Reshaping a minibinder against a Clostridium CXXX repeat peptide modification system protein

The surface this binder covers is mostly helical, with acidic and hydrophobic side chains lying close together and a few strands and loops along one edge. It belongs to a CXXX repeat peptide modification system protein from Clostridium, and the sequence may represent just one domain.

Target: MLGVLKVFKEKLGNLKLNEREEILMLLERKWALEELMDALDSQPYSDEEKKDLHIRIVADLEKNQVAYKKWMSDITEKYHWKIGDEARCKIDFNTSEIFIVQQSE

The 63-residue starting binder has an opening loop and two helices joined by a connecting loop: MKKLKLKPIKDPKSYKRAVKRYAEFKGIDEDPDNIDEDSPAFKKFRKKRRELIQKILEELIKQ

In silico complex, binder last:
């Protein structure tokens, strides 16, 4: 008997090139903003400049999250996918495949 | 604010997250612990990320 699978994935489908590029741009910007926010304390900016930049980074992240949720809503409506938990939705950027990743007991 | 060039980012927490993000970019099943941080592919990914961070910083300063 093989061991119990702890993690499995279910393929929902494939993204078109423009759909993949749009979500990749959103993720790359999110990741860059997170890294910039982490780096602020080590930068030679005044305390006032750091506070101002932090506010702007958070605002940009909020706009990015709105765009991500719109992208997810548009893609699920277009393809009629049932995505219950967006946190478990993963994309393979090499293959353009989109999955739901779940952990089975 | 007039500083246009980001100093090198040396924070260990930020670096560990960057390795995790590269693993996520490589594939859904990639383990961050197996990433070859000396590979040309990883170095290219990091270079592009730093360029994007610099561009974003410049955008935010102009607001």
């Amino acid at each position: 008997m093989l061991g119990v699978l702890k993690v499995f994935k279910e393929k929902l489908g494939n993204l078109k090139l423009n759909e993949r590029e749009e979500i990749l741009m959103l993720l790359e910007r999110k990741w860059a903003l997170e890294e910039l926010m982490d780096a602020l304390d080590s930068q030679p900016y005044s305390d006032e400049e750091k506070k101002d930049l932090h506010i702007r980074i958070v605002a940009d992240l909020e706009k990015n999250q709105v765009a991500y949720k719109k992208w997810m809503s548009d893609i699920t409506e277009k393809y009629h996918w049932k995505i219950g938990d967006e946190a478990r939705c993963k994309i393979d950027f090499n293959t353009s495949e989109i999955f739901i990743v779940q952990q089975s007991e | 604010m007039k500083k246009l060039k980001l100093k090198p980012i040396k924070d260990p927490k930020s670096y560990k997250r960057a390795v995790k993000r590269y693993a996520e970019f490589k594939g859904i099943d990639e383990d961050p612990d197996n990433i070859d941080e000396d590979s040309p592919a990883f170095k290219k990914f990091r270079k592009k990320r730093r360029e994007l961070i610099q561009k974003i910083l410049e955008e935010l300063i102009k607001q």

All structures and outcomes here come from computation, with nothing measured in an assay. Each round makes replacements in the binder and compares the result with the baseline, the best design so far.

Q: What happens to binding with R17L and F25Y?

A: It likely goes down. In the first helix, leucine gives up R17's salt bridge to target D38. Y25 keeps phenylalanine's packing against target L24 and W31 and adds F93, so the lost charge pair is the likelier cost.

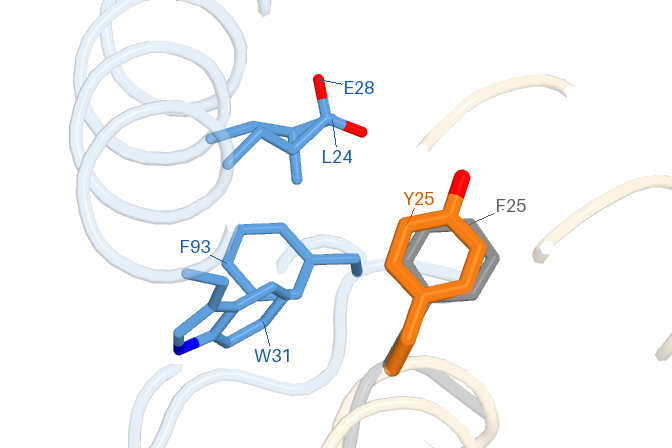
F25Y beside target L24, W31 and F93, with the old side chain gray, the new one orange and the target blue. These views use one predicted model apiece and draw its polar contacts as dashes; only those that persist from model to model count as bonds in the text.

Q: Are R46K, I53V and E59R expected to make a better, worse or equivalent binder?

A: A far worse one. In the second helix, K46 drops the salt bridge to target E35, and R59 puts a positive charge beside target R29, which glutamate used to attract. V53 still touches target A32, E35 and L36, making the charge changes the stronger suspects.

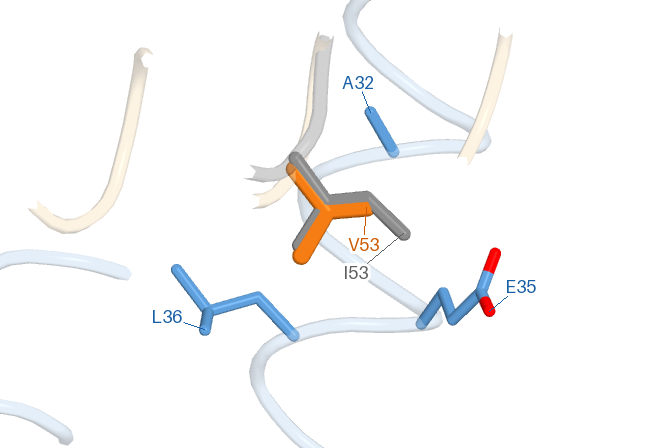
I53V with target A32, E35 and L36.

Q: Would K3V, G27R and I28W be worth keeping?

A: No, predicted binding falls steeply, and the binder sits differently. I28, in the connecting loop, rests on target K9, K90 and F99, whereas W28 lands on target I23, L27, K30 and Y68. V3 picks up target P44, and R27 makes little contact. The bulkier loop may not fit its old site.

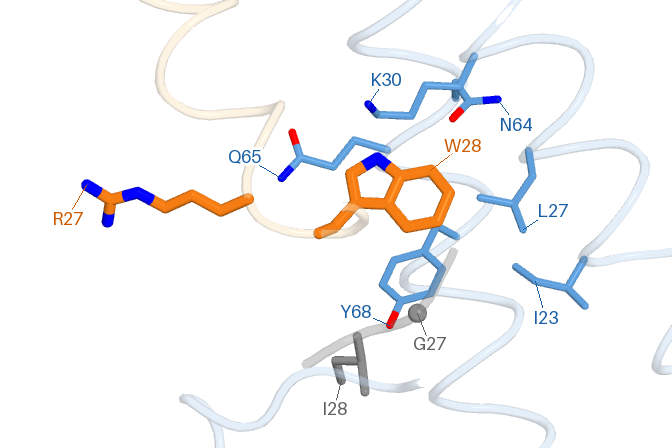
I28W and G27R near target I23, L27, K30 and Y68, with the old binder laid onto the new pose.

Q: Does the D11K, S14K and L60V variant bind more tightly than the baseline?

A: No, it is predicted to bind much less tightly. Neither lysine finds a steady partner, despite the target's nearby E35 and D38. Near the end of the second helix, the shorter V60 holds on to target R56 but no longer reaches I57.

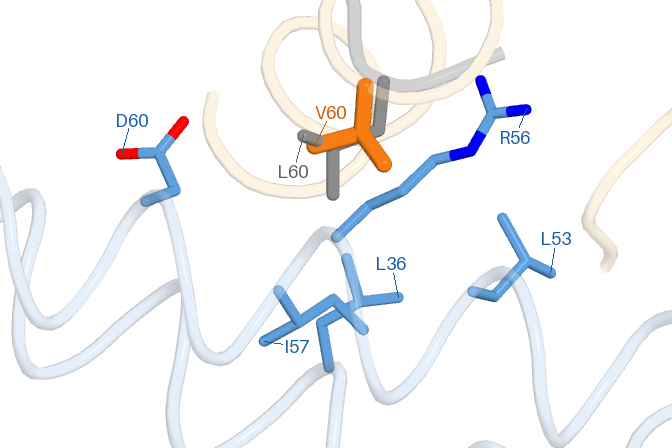
L60V with target R56 and I57.

Q: In what direction would L6I, R21L and E24H move binding?

A: Downward, by prediction. L21 still lies against target W31 but cannot form arginine's salt bridge to E34. I6 slips off target Q43, and neighboring opening-loop contacts go too. H24's new packing on target W31 and F93 apparently does not compensate.

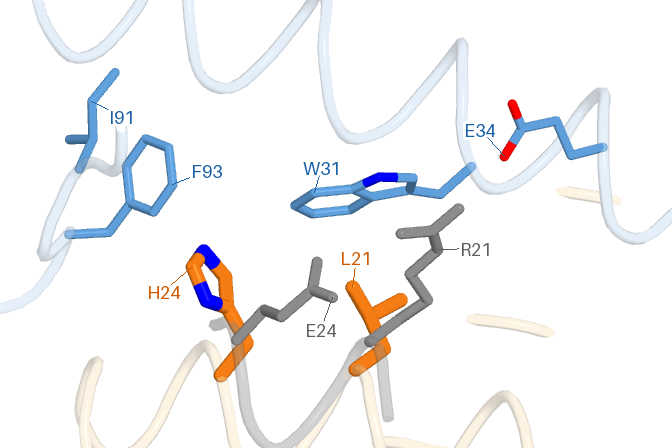
R21L and E24H with target W31, E34 and F93.

Q: How does binding respond to R21M, D29Y and L60K?

A: It likely drops sharply, and the binder can no longer be placed reliably. The original residues supply salt bridges to target E34 (R21) and K9 (D29), plus packing on target R56 and I57 (L60). Lysine might repel that arginine, but the new contacts are unknown.

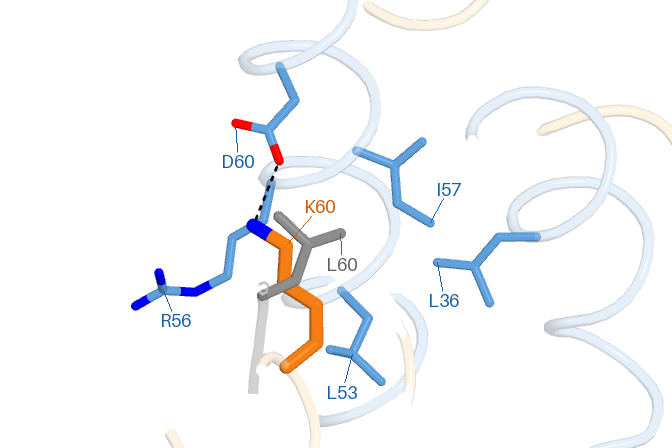
L60K with target R56, I57 and D60.

Q: Better, worse or equivalent with K3E and R21Y?

A: Worse, as modelled. Position 3 has no steady contact either way. Y21 packs on target W31 and hydrogen-bonds to E34, but a neutral hydroxyl is probably a poor substitute for a positive charge here.

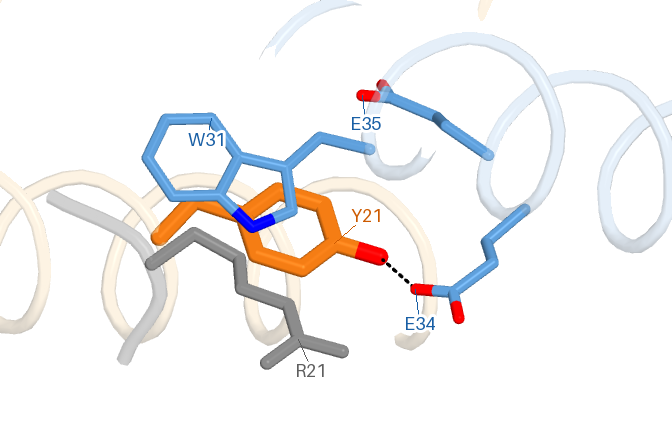
R21Y with target W31, E34 and E35.

Q: If I9D, R49K and L60H were adopted, would binding benefit?

A: No, it is expected to decline. D9 abandons the hydrophobic contact with target A39, and K49 loses arginine's packing on target W31 and A32. H60 gains a hydrogen bond to target D60 but leaves I57. The lost packing may outweigh the polar gain.

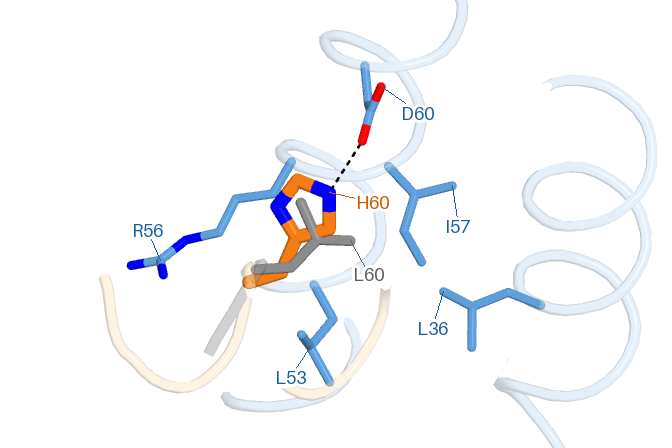
L60H with target R56, I57 and D60.

Q: Do F25Y, R49M and I61Q tighten binding?

A: Yes, the prediction is tighter, and this becomes the baseline. M49 covers target W31 and A32 as arginine did, with an uncharged chain that suits that hydrophobic patch. Binder R17 and R21 now pair with target E35, while binder R46 lets go of it. Y25 keeps target L24 but loses W31, and Q61 stays peripheral. No single replacement can take the credit.

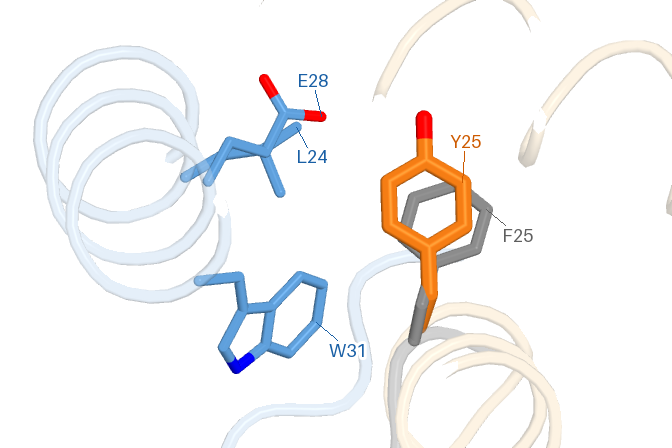
F25Y with target L24, E28 and W31.

Q: Which way do R21V, I53T and Q63I push binding?

A: Far downward, in the prediction. V21 retains target W31 but loses the salt bridges to E34 and E35. The smaller, polar T53 touches only target L36, leaving A32 and E35. At the binder's tip, I63 loses a backbone hydrogen bond with target R56.

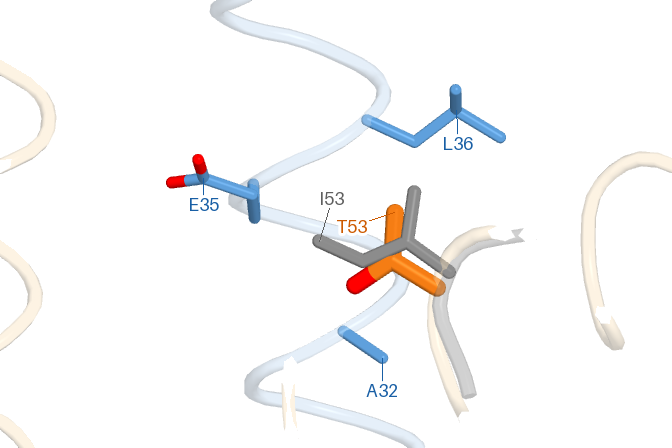
I53T with target A32, E35 and L36.

Q: What becomes of binding with I9V, G27E and I28V?

A: It likely weakens. V9 still meets target A39, and E27, like glycine, only grazes target D92. The clearest change is V28, which seems too short to reach target K90 and F99.

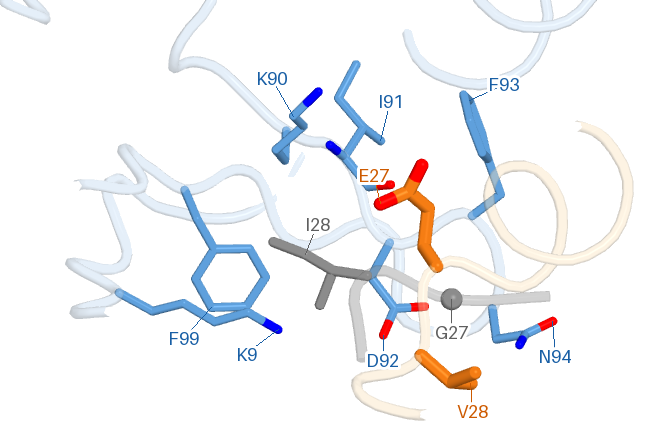
I28V and G27E with target K90, D92 and F99.

Q: Do R17L and I28P give a better, worse or equivalent binder?

A: A worse one is predicted. P28 keeps target K90 and F99 and adds K9 and D92. However, L17 forfeits the salt bridges to target E35 and D38, and binder R21 also detaches from E35. As in the first round, removing R17's charge looks costly.

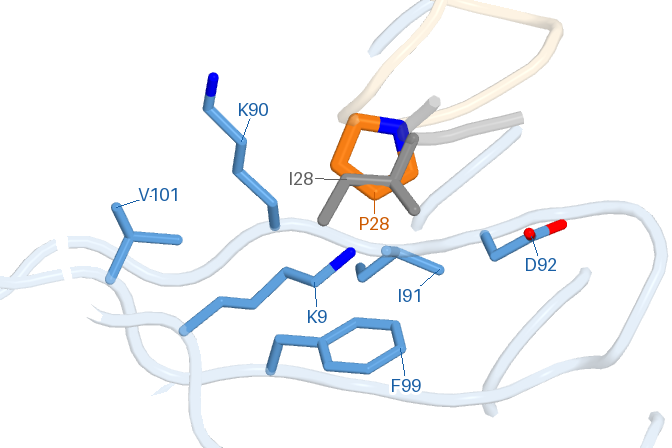
I28P with target K9, K90, D92 and F99.

Q: Are L4I, K7Q and E24H worth adopting?

A: No, computed binding declines. In the opening loop, I4 keeps target Y45 but loses E49, and Q7 keeps the backbone hydrogen bond to target Q43 but leaves P44. H24 packs on target W31, yet binder R17 and R21 both release target E35, with binder R46 stepping in.

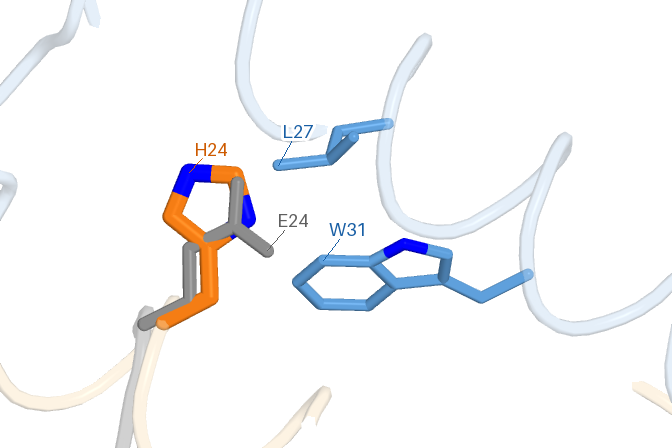
E24H with target L27 and W31.

Q: Does the L4P and I56Y variant hold the target more tightly?

A: No, less tightly, as modelled. P4 loses target E49. Y56 stays on target R29 but trades L33 for A32, while binder L52 loses that alanine and binder E59 its salt bridge to R29. The large ring may crowd its neighbors.

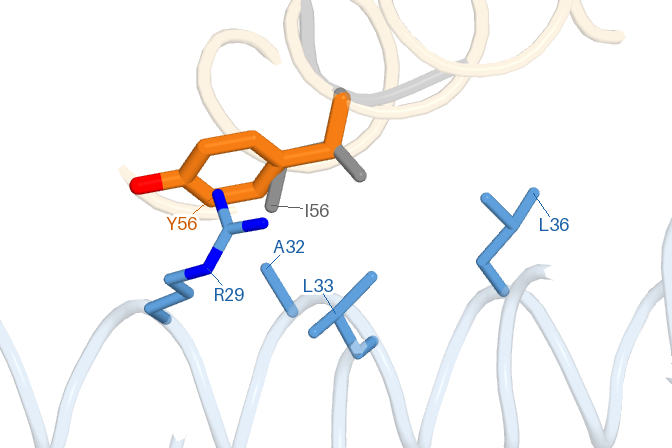
I56Y with target R29, A32 and L33.

Q: In what direction do D11Y and L52N take binding?

A: The expected direction is down. Position 11 lacks a steady contact before and after. N52 swaps leucine's packing on target E28 and A32 for a hydrogen bond to the E28 backbone, and binder M49 loses A32 as well. This spot seems to prefer hydrophobic cover.

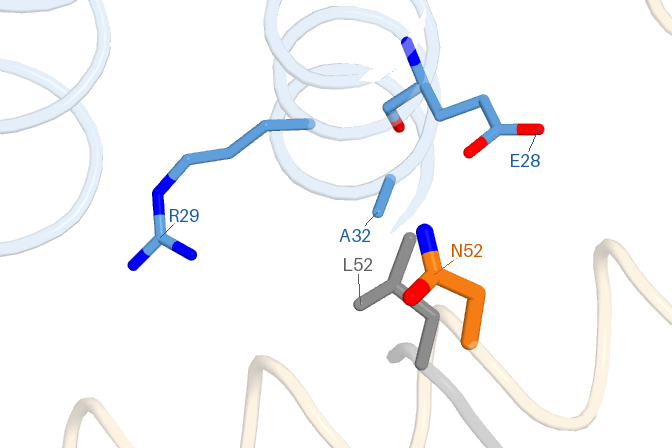
L52N with target E28, R29 and A32.

Q: What happens to binding with R21K and E24K?

A: It likely falls. K21 keeps the positive charge and the contact with target W31, yet loses the salt bridges to E34 and E35. K24 remains marginal. Arginine's longer reach and broad, forked tip appear to matter along with its charge.

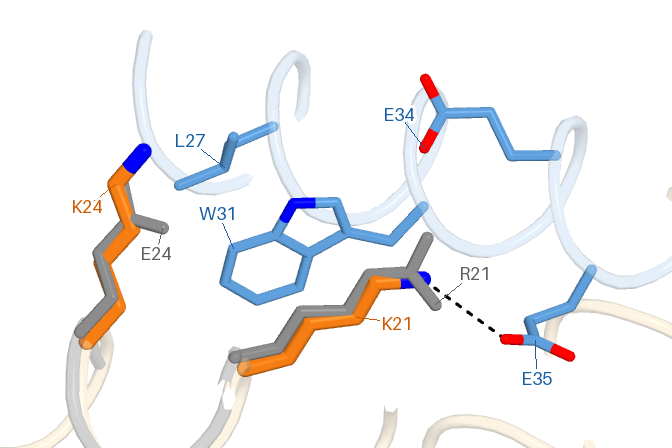
R21K and E24K with target W31, E34 and E35.

Q: How do R21Y and Y25I rate: better, worse or equivalent?

A: Worse, by prediction. I25 keeps target L24 and adds W31. Y21 again offers W31 packing and a hydrogen bond to target E34 in place of arginine's salt bridges, the more plausible source of the loss.

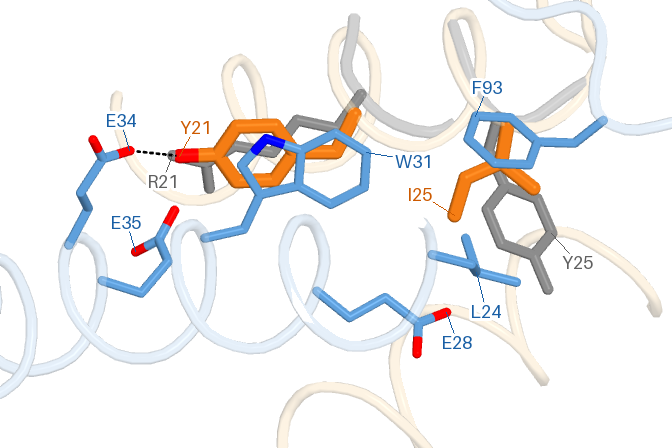
Y25I and R21Y with target L24, W31, E34 and E35.

Q: Would K26L and I28P be worth keeping?

A: Yes, predicted binding improves, and they join the baseline. L26 gives up a backbone hydrogen bond with target N94, P28 preserves the packing on target K90 and F99, and binder M49 gains target E28. These contacts hardly explain the gain, though proline may stiffen the loop. The earlier P28 variant lacked both R17 and L26, so proline's own share is unresolved.

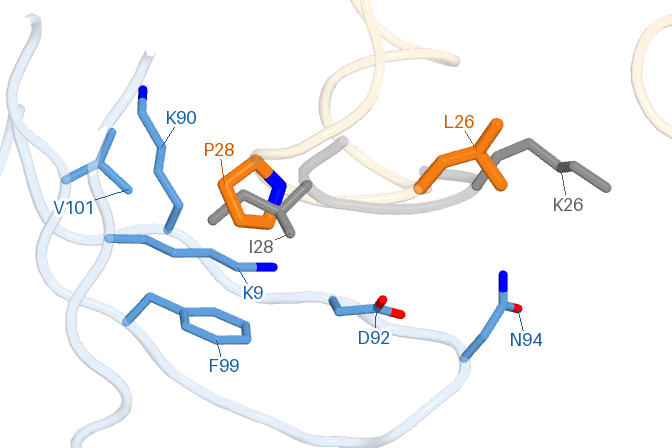
I28P and K26L with target K90, N94 and F99.

Q: Do R21D, L52I and I56P give tighter binding?

A: No, predicted binding is far weaker, with no dependable placement of the binder. D21 would bring a negative charge toward target E34 and E35. Proline could distort the second helix where I56 covers target R29 and L33, and I52 reshapes the side chain covering target E28 and A32.

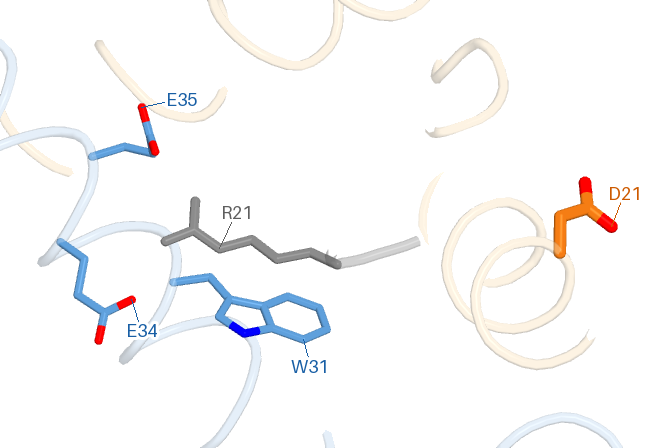
R21D with target W31, E34 and E35, the variant laid onto the earlier design's pose.

The best design overall carries F25Y, K26L, I28P, R49M and I61Q. Its modelled interface is confident, and it is predicted to bind far better than the start: MKKLKLKPIKDPKSYKRAVKRYAEYLGPDEDPDNIDEDSPAFKKFRKKMRELIQKILEELQKQ

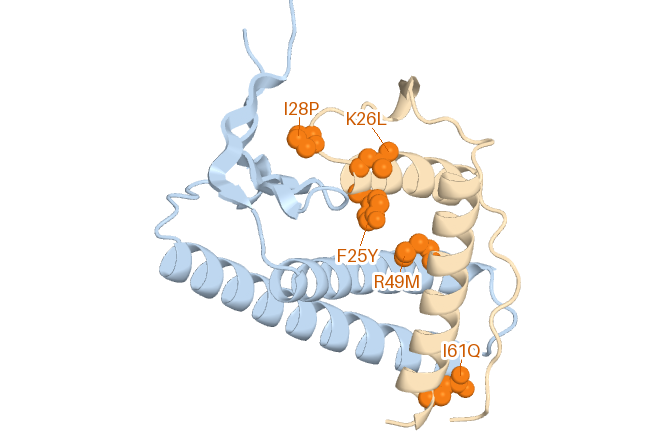
The final complex, with the target pale blue, the binder pale orange and the replaced side chains as orange spheres.

What does this target want? Although the replacements always come in groups, the predictions consistently favor arginine at binder positions 17 and 21, facing target E34, E35 and D38. Position 21 also lies against target W31, and every variant that replaces its arginine fares worse, even with lysine.

Along the second helix, they favor hydrophobic M49, L52, I53, I56, L57 and L60, covering the target from W31, A32, L33 and L36 across to L53 and R56. Acidic binder residues E59 and D29 complement target R29 and K9. At the edge, binder Y25 meets target L24 and F93, a compact proline or isoleucine at 28 reaches target K90 and F99, and the opening loop's L4, L6, K7 and I9 follow the target around A39 and Q43 to Y45.

The predictions argue against shrinking those hydrophobic side chains or making them polar, putting large rings at 28 or 56, placing proline within the second helix, and setting like charges against the target's.